Designing a minibinder against a Bacteroidota Tat signal sequence protein

The target is a Bacteroidota protein annotated as a Tat (twin-arginine translocation) pathway signal sequence; the chain shown may be one domain of it.

Target sequence: MTNQSNRRQFIRNSSVTGCAILLSGKLSAFTFPQDELPNPKKLNYCGYTCPADCQFLEASEKNDVELKKKVYAEWQIEEQYGIAFDAEKIFCFGCKNSDKPAGVLLSNCTVRACAIDKQYDSCIQCKQLIDCDKNLWKRFPDFHKSVIAMQEKYLAG

The site is mostly helical, with aromatic and aliphatic side chains accompanied by a few charged ones. The binder has 66 residues and meets it with two helices.

Starting binder: QQPASSFSEAQFRFMMEFMMRQMREIIRRARNGEISPEEVREMIRKIMRQARARGFFFMLMYLILN

Folding the sequences together gives this model.
């Protein structure tokens, strides 16, 4: 009941629990600089932009288990997904940090794996982006649309 | 300016709820005179950046489950 119920609640709440950037371009000014041309080197492989002061990144880099646990709780990850905190397995060193392990978070992203394999800095450089059905795009179609729009701006510049 | 779908609206509410929880401490400190208006603005910007980081983390966790 608990874990399965949380997963069903999460699936319904995916539209509730997602990132602001998934709410379309109306919120891109909220999370993405409006006046800057896209630079693949400054993006995650998928085109998202993580802030340099991400608290989970900070906690992972410092190996600060208490801060990492605090951030995990503040973000309500266990409440939303039923995944208990595990300091050994759960960490994030940044999507493009090749000197550190990818971990469970990044290893399951087939978009990241594909961009690395094709040697792109970001999917906005990939001609297949608009028709791509990798797992991130299939699960978050509004985010996919926003990255396609970003690609159009990148290619026009 | 299309009205948000129920999916998009729900995502926005989830992000706003997180931001409001984080803002309670800022509001308390501002009411107590402990921080200036400039400090409030910077703390809000930081909360917005953390909400962005949290959103990506949520997408990655969703992929683990699905």

At the outset, binder helix 2 lies against the target's Y48, W75, Y81, L105 and F140, with polar links to target D53 and R139. Helix 1 makes fewer contacts. All structures and outcomes here are computed, and none comes from an experiment. Each mutant makes one swap in the incumbent, the best binder so far.

1. Binder F57 sits among the target's F56, Y72, W75, I77 and L105. With F to W at position 57, which binds more strongly, mutant or incumbent? Neither; they are predicted to be equivalent, so the incumbent stays. The binder shifts, and W57 keeps most of these neighbours while trading target Y72 for C92. The pocket seems able to house a larger aromatic ring without rewarding it.

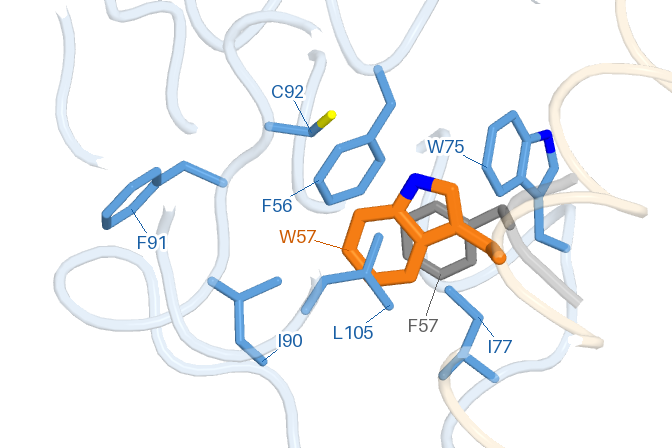
F to W at position 57, with the old side chain gray, the new one orange, and target residues including F56, W75, C92 and L105 blue. In every panel, a dashed line is a polar contact in that particular model; only those that persist from model to model count as bonds in the text.

2. Binder S8, in helix 1, hydrogen bonds to target D142. What does S to V at position 8 do to binding? It has essentially no predicted effect and is not kept. V8 gives up the bond and touches target F140, while the binder's first residues reach target R139 and P141. These gains may simply offset the loss.

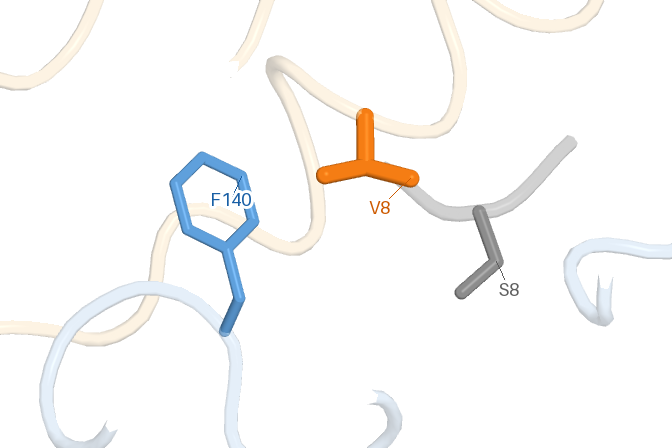
S to V at position 8 beside target F140, with the old binder laid onto the new pose.

3. Is S to Y at position 8, replacing the same serine bonded to target D142, better, worse or the same for binding? Better, by prediction, and this mutant becomes the incumbent. In a shifted pose, Y8 rests against target L27, F30, T31, D142, F143 and S146, hydrogen bonding to S146 and, through its backbone, to D142. Binder S6 and the F7 backbone also bond to D142, although binder F14, F18 and F56 lose contacts. A large ring with a polar tip probably anchors the start of helix 1 in a way that serine and valine cannot.

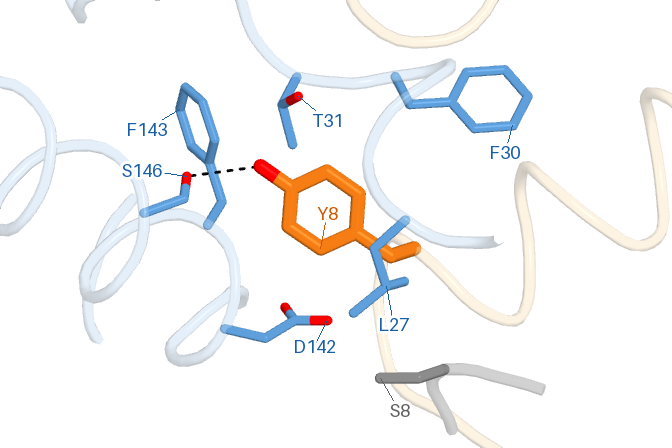
S to Y at position 8 among target L27, F30, T31, D142, F143 and S146, with the old binder laid onto the new pose.

4. Binder A53, in helix 2, nestles against target P51, C54 and W75. Does A to G at position 53 make binding tighter? No, it is modelled as about equally tight, and alanine stays. G53 only grazes those residues, while binder R52 picks up target P51. The methyl group appears dispensable.

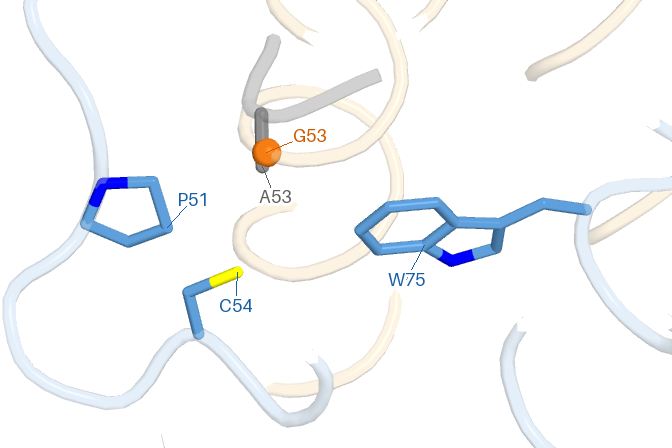
A to G at position 53 near target P51, C54 and W75.

5. Binder F57 still contacts target F56, Y72, W75, I77 and L105. With F to N at position 57, which binds more strongly, mutant or incumbent? The incumbent, by a wide predicted margin. The mutant cannot be placed reliably, so its contacts are unknown. Since tryptophan is tolerated, this pocket probably needs hydrophobic bulk that a small polar amide lacks.

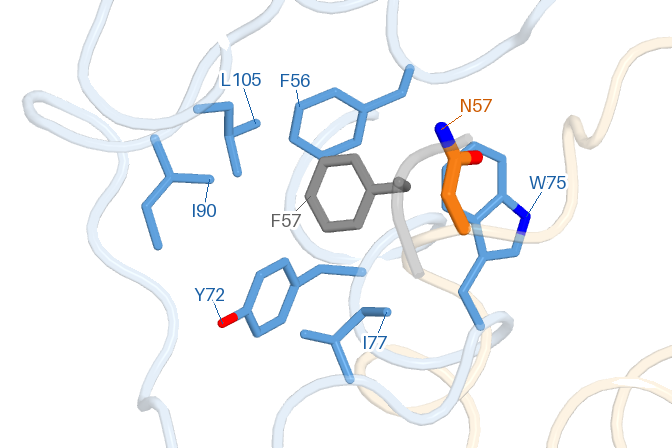
F to N at position 57 among target F56, Y72, W75, I77 and L105, with the mutant laid onto the earlier pose.

6. Binder F7, in helix 1, touches target Y48, F140 and F143, and its backbone bonds to D142. How does F to L at position 7 affect binding? It impairs predicted binding and is dropped. L7 retains only F140, and binder S6 and Y8 lose contacts too. Leucine is hydrophobic, but a flat ring likely fits this aromatic cluster better.

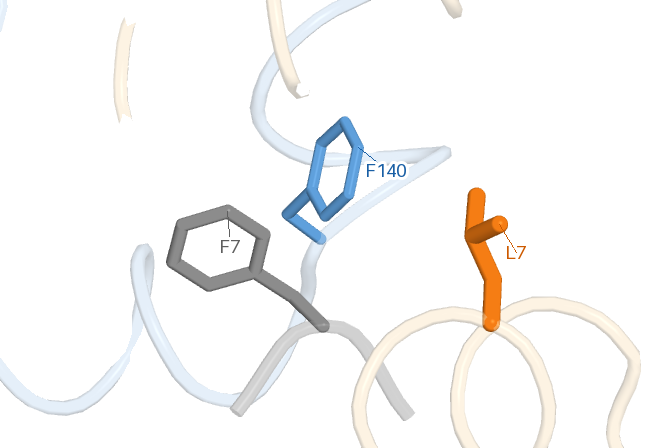
F to L at position 7 beside target F140, with the old binder laid onto the new pose.

7. Binder F18, in helix 1, now only brushes target E74. Is F to M at position 18 better, worse or the same? Far worse in the prediction, so phenylalanine stays. M18 also brushes E74, but the binder moves, parting its S6 from target D142 and its F7 from target Y48 and F140. The local contacts do not explain so large an effect.

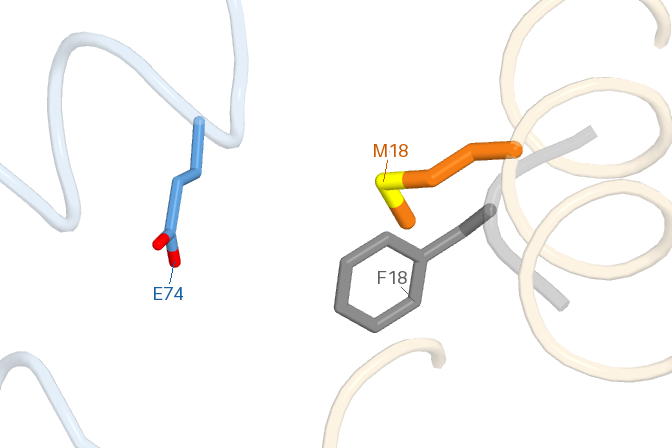
F to M at position 18 beside target E74.

8. Binder Q50, in helix 2, hydrogen bonds to target D53 and the backbone of D53 and Q55, and lies against C54 and Q55. Does Q to Y at position 50 tighten binding? No, the mutant is predicted to bind much less tightly and is discarded. Y50 instead touches and hydrogen bonds to target W75, the pose changes, and binder S6 and F7 lose their bonds to target D142. A bulky phenol presumably cannot reproduce the amide's hydrogen bonding geometry.

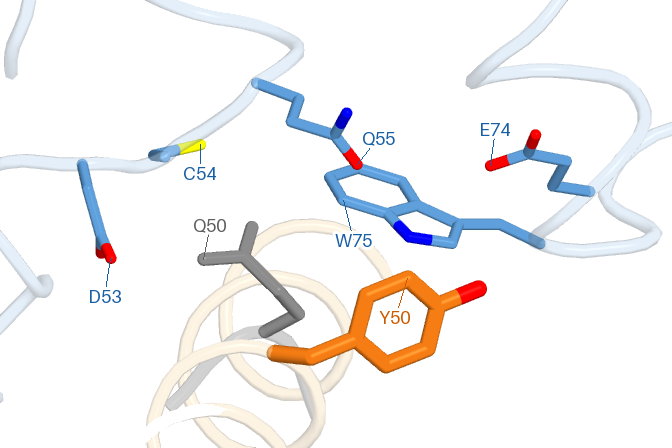
Q to Y at position 50 with target D53, C54, Q55, E74 and W75.

9. Binder F12, in helix 1, leans on target L23 and K26. With F to D at position 12, which binds more strongly, mutant or incumbent? The incumbent is predicted to be far stronger and remains. No dependable arrangement emerges for the mutant. Placing a short, charged side chain against leucine is plausibly costly, even with a lysine nearby.

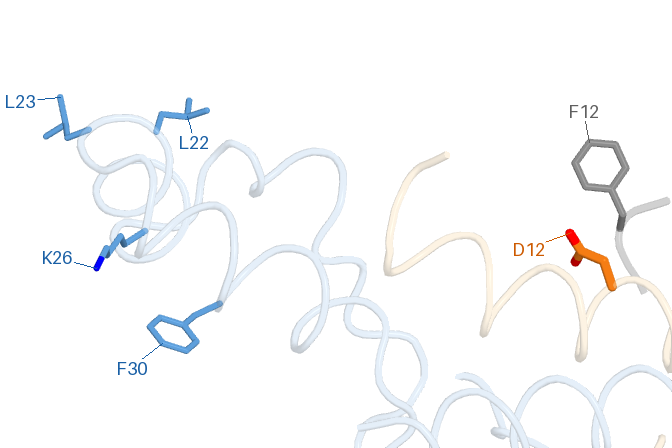
F to D at position 12 with target L22, L23, K26 and F30.

10. Binder F7 meets target Y48, F140 and F143, with a backbone bond to D142. What does F to H at position 7 do to binding? It weakens computed binding and is not kept. The binder repositions, H7 touches target R139 instead, and binder S6 and Y8 again lose contacts. Taken with leucine, this suggests that the position needs both ring shape and hydrophobicity.

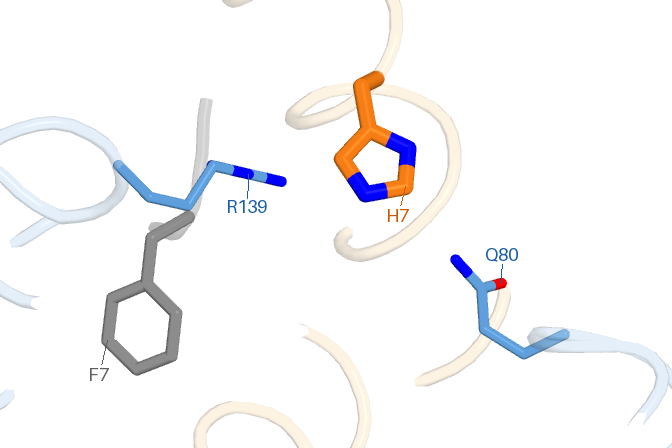
F to H at position 7 near target Q80 and R139, with the old binder laid onto the new pose.

11. Binder R52, in helix 2, lies along target F30 and Y48, its backbone bonded to Y48. Is R to A at position 52 better, worse or the same? Worse, as modelled, so arginine stays. A52 keeps the backbone bond and touches target L27, but the pose shifts and binder F7 leaves target Y48 and F140. A longer side chain may help keep the binder seated.

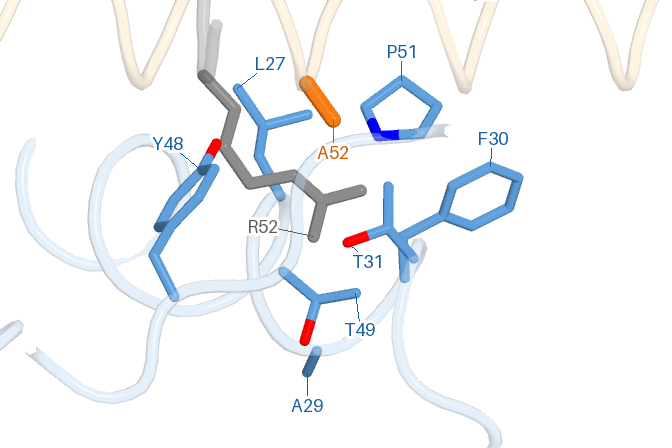
R to A at position 52 with target residues including L27, F30, Y48 and P51.

12. Binder R49, in helix 2, contacts target P51 and forms a salt bridge with D53. Does R to K at position 49 give tighter binding? No, predicted binding is far looser, and the incumbent holds. K49 keeps the salt bridge and P51 but loses packing against D53, while binder S6 and F7 release target D142. Charge alone seems insufficient; arginine's flat guanidinium group may matter, though the small local change hardly explains the size of the drop.

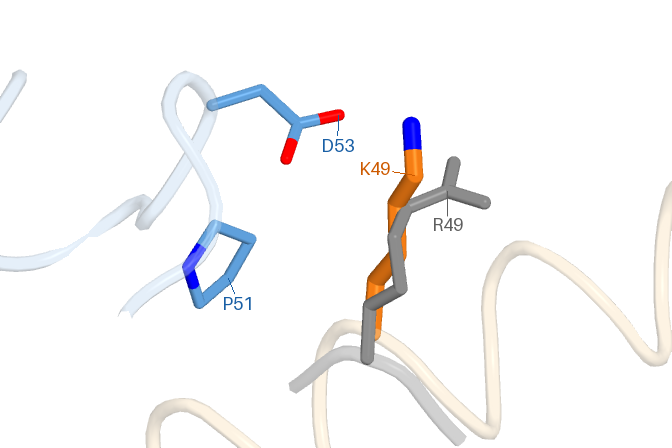
R to K at position 49 beside target P51 and D53.

13. Binder F14, in helix 1, rests on target W75. With F to V at position 14, which binds more strongly, mutant or incumbent? The prediction favors the incumbent, which stays. V14 touches target Q80 instead, and in the altered pose binder S6 and F7 lose their bonds to target D142. Valine is probably too short to replace the ring against W75, and it suits helices less well.

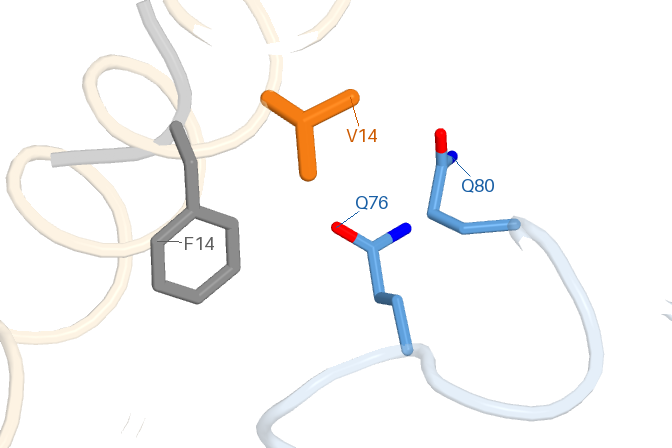
F to V at position 14 near target Q76 and Q80, with the old binder laid onto the new pose.

14. Binder L63, late in helix 2, touches target N135, L136 and R139, with a backbone bond to N108. How does L to Q at position 63 affect binding? No real effect is predicted, and leucine stays. Q63 contacts target C109 and L136. These partly polar surroundings seem to accept either side chain.

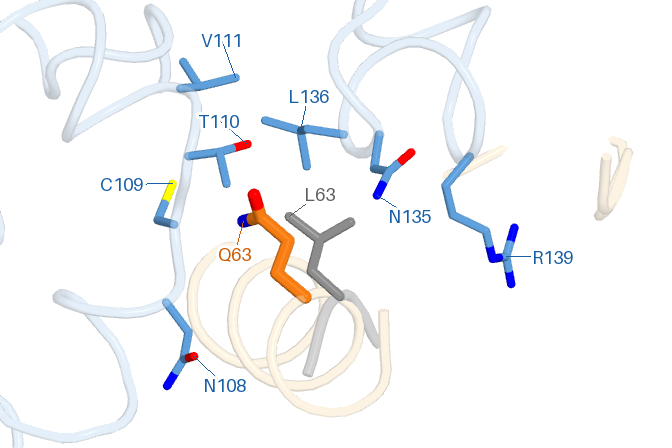
L to Q at position 63 with target residues including N108, C109, N135, L136 and R139.

15. Binder F58, in helix 2, meets target Q80, Y81 and F140, its backbone bonded to Y81. Is F to M at position 58 better, worse or the same? About the same by prediction, so the swap is not adopted. M58 keeps the bond and exchanges target F140 for I77. A flexible hydrophobic chain apparently serves as well as a ring here.

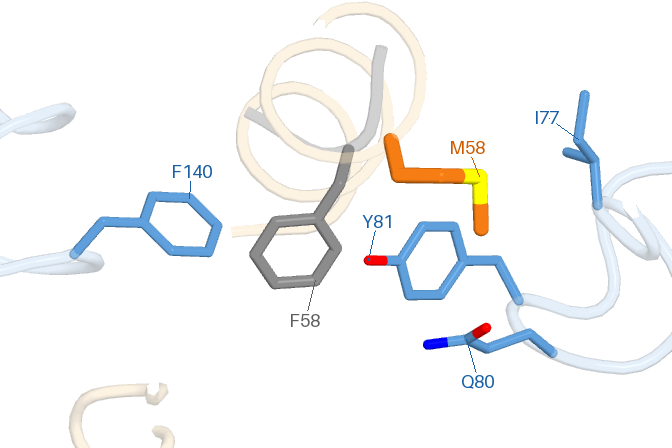
F to M at position 58 among target I77, Q80, Y81 and F140.

16. Binder Y62, in helix 2, lies against target Y81, R139 and F140. Does Y to D at position 62 make binding tighter? Yes, it is predicted to be tighter, and this mutant, still carrying Y8, becomes the incumbent. D62 keeps F140 and forms a salt bridge with R139. Binder S5 gains a backbone-to-backbone bond with that arginine and binder A4 reaches target P141, although binder F57 and F58 shed some contacts. The charge pair likely helps, perhaps also by settling the binder's N-terminus.

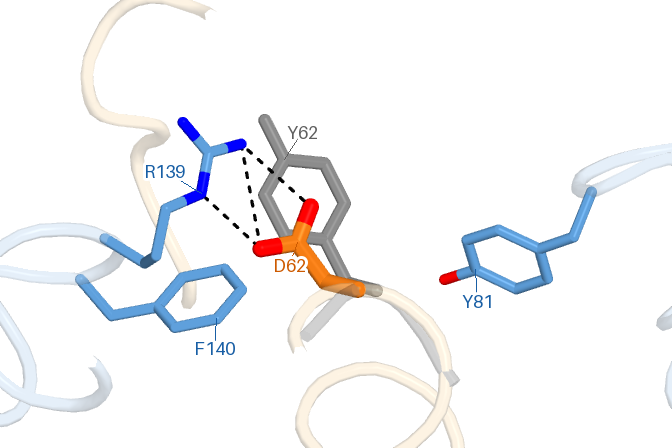
Y to D at position 62 with target Y81, R139 and F140.

17. In the new incumbent, R52 still touches target F30 and Y48, with its backbone bond to Y48. With R to Q at position 52, which binds more strongly? Neither; their modelled binding is equivalent, and arginine stays. Q52 keeps that bond, adds one to the backbone of target T49 and touches target P51. Together with alanine, tried in the previous incumbent, this suggests that reach or hydrogen bonding matters more here than charge.

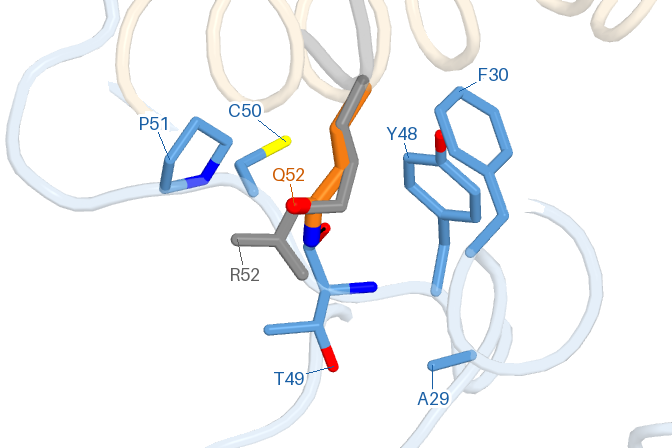
R to Q at position 52 with target residues including F30, Y48, T49 and P51.

The best design overall carries S to Y at position 8 and Y to D at position 62. It is predicted to bind better than the starting binder, with a confidently modelled interface.

Final binder: QQPASSFYEAQFRFMMEFMMRQMREIIRRARNGEISPEEVREMIRKIMRQARARGFFFMLMDLILN

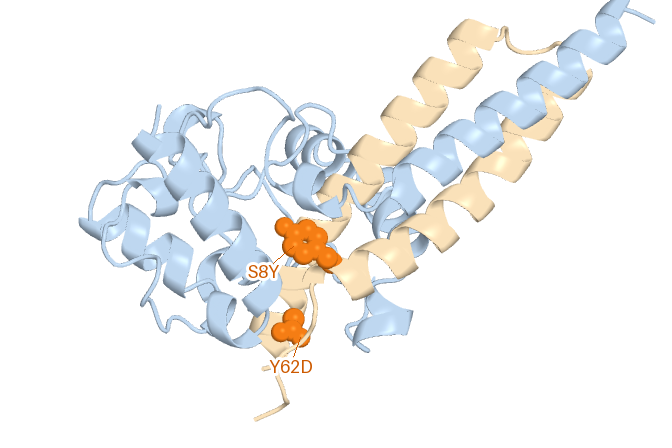
The whole final complex, with the target pale blue, the binder pale orange and the side chains that differ from the start as orange spheres.

What does this target want from a binder? On helix 1, the predictions favor aromatic residues: tyrosine at 8 reaching target F143 and S146, and phenylalanine at 7 against target Y48, F140 and F143. They also favor keeping phenylalanine at 12, by target L22 and L23, and at 14 and 18, by target W75. The start of this helix looks sensitive to distant swaps, since every weaker mutant that can be placed loses the bond from binder S6 to target D142.

On helix 2, the predictions favor arginine at 49 and glutamine at 50 facing target D53 to Q55, a large aromatic at 57, and aspartate at 62 opposite target R139. Position 52 accepts arginine or glutamine, and positions 53, 58 and 63 each tolerate the one swap tried. The predictions argue against small polar residues at 12 or 57, alanine at 52 and tyrosine at 50. They also warn against swaps that merely look conservative, such as lysine at 49, leucine at 7 and methionine at 18.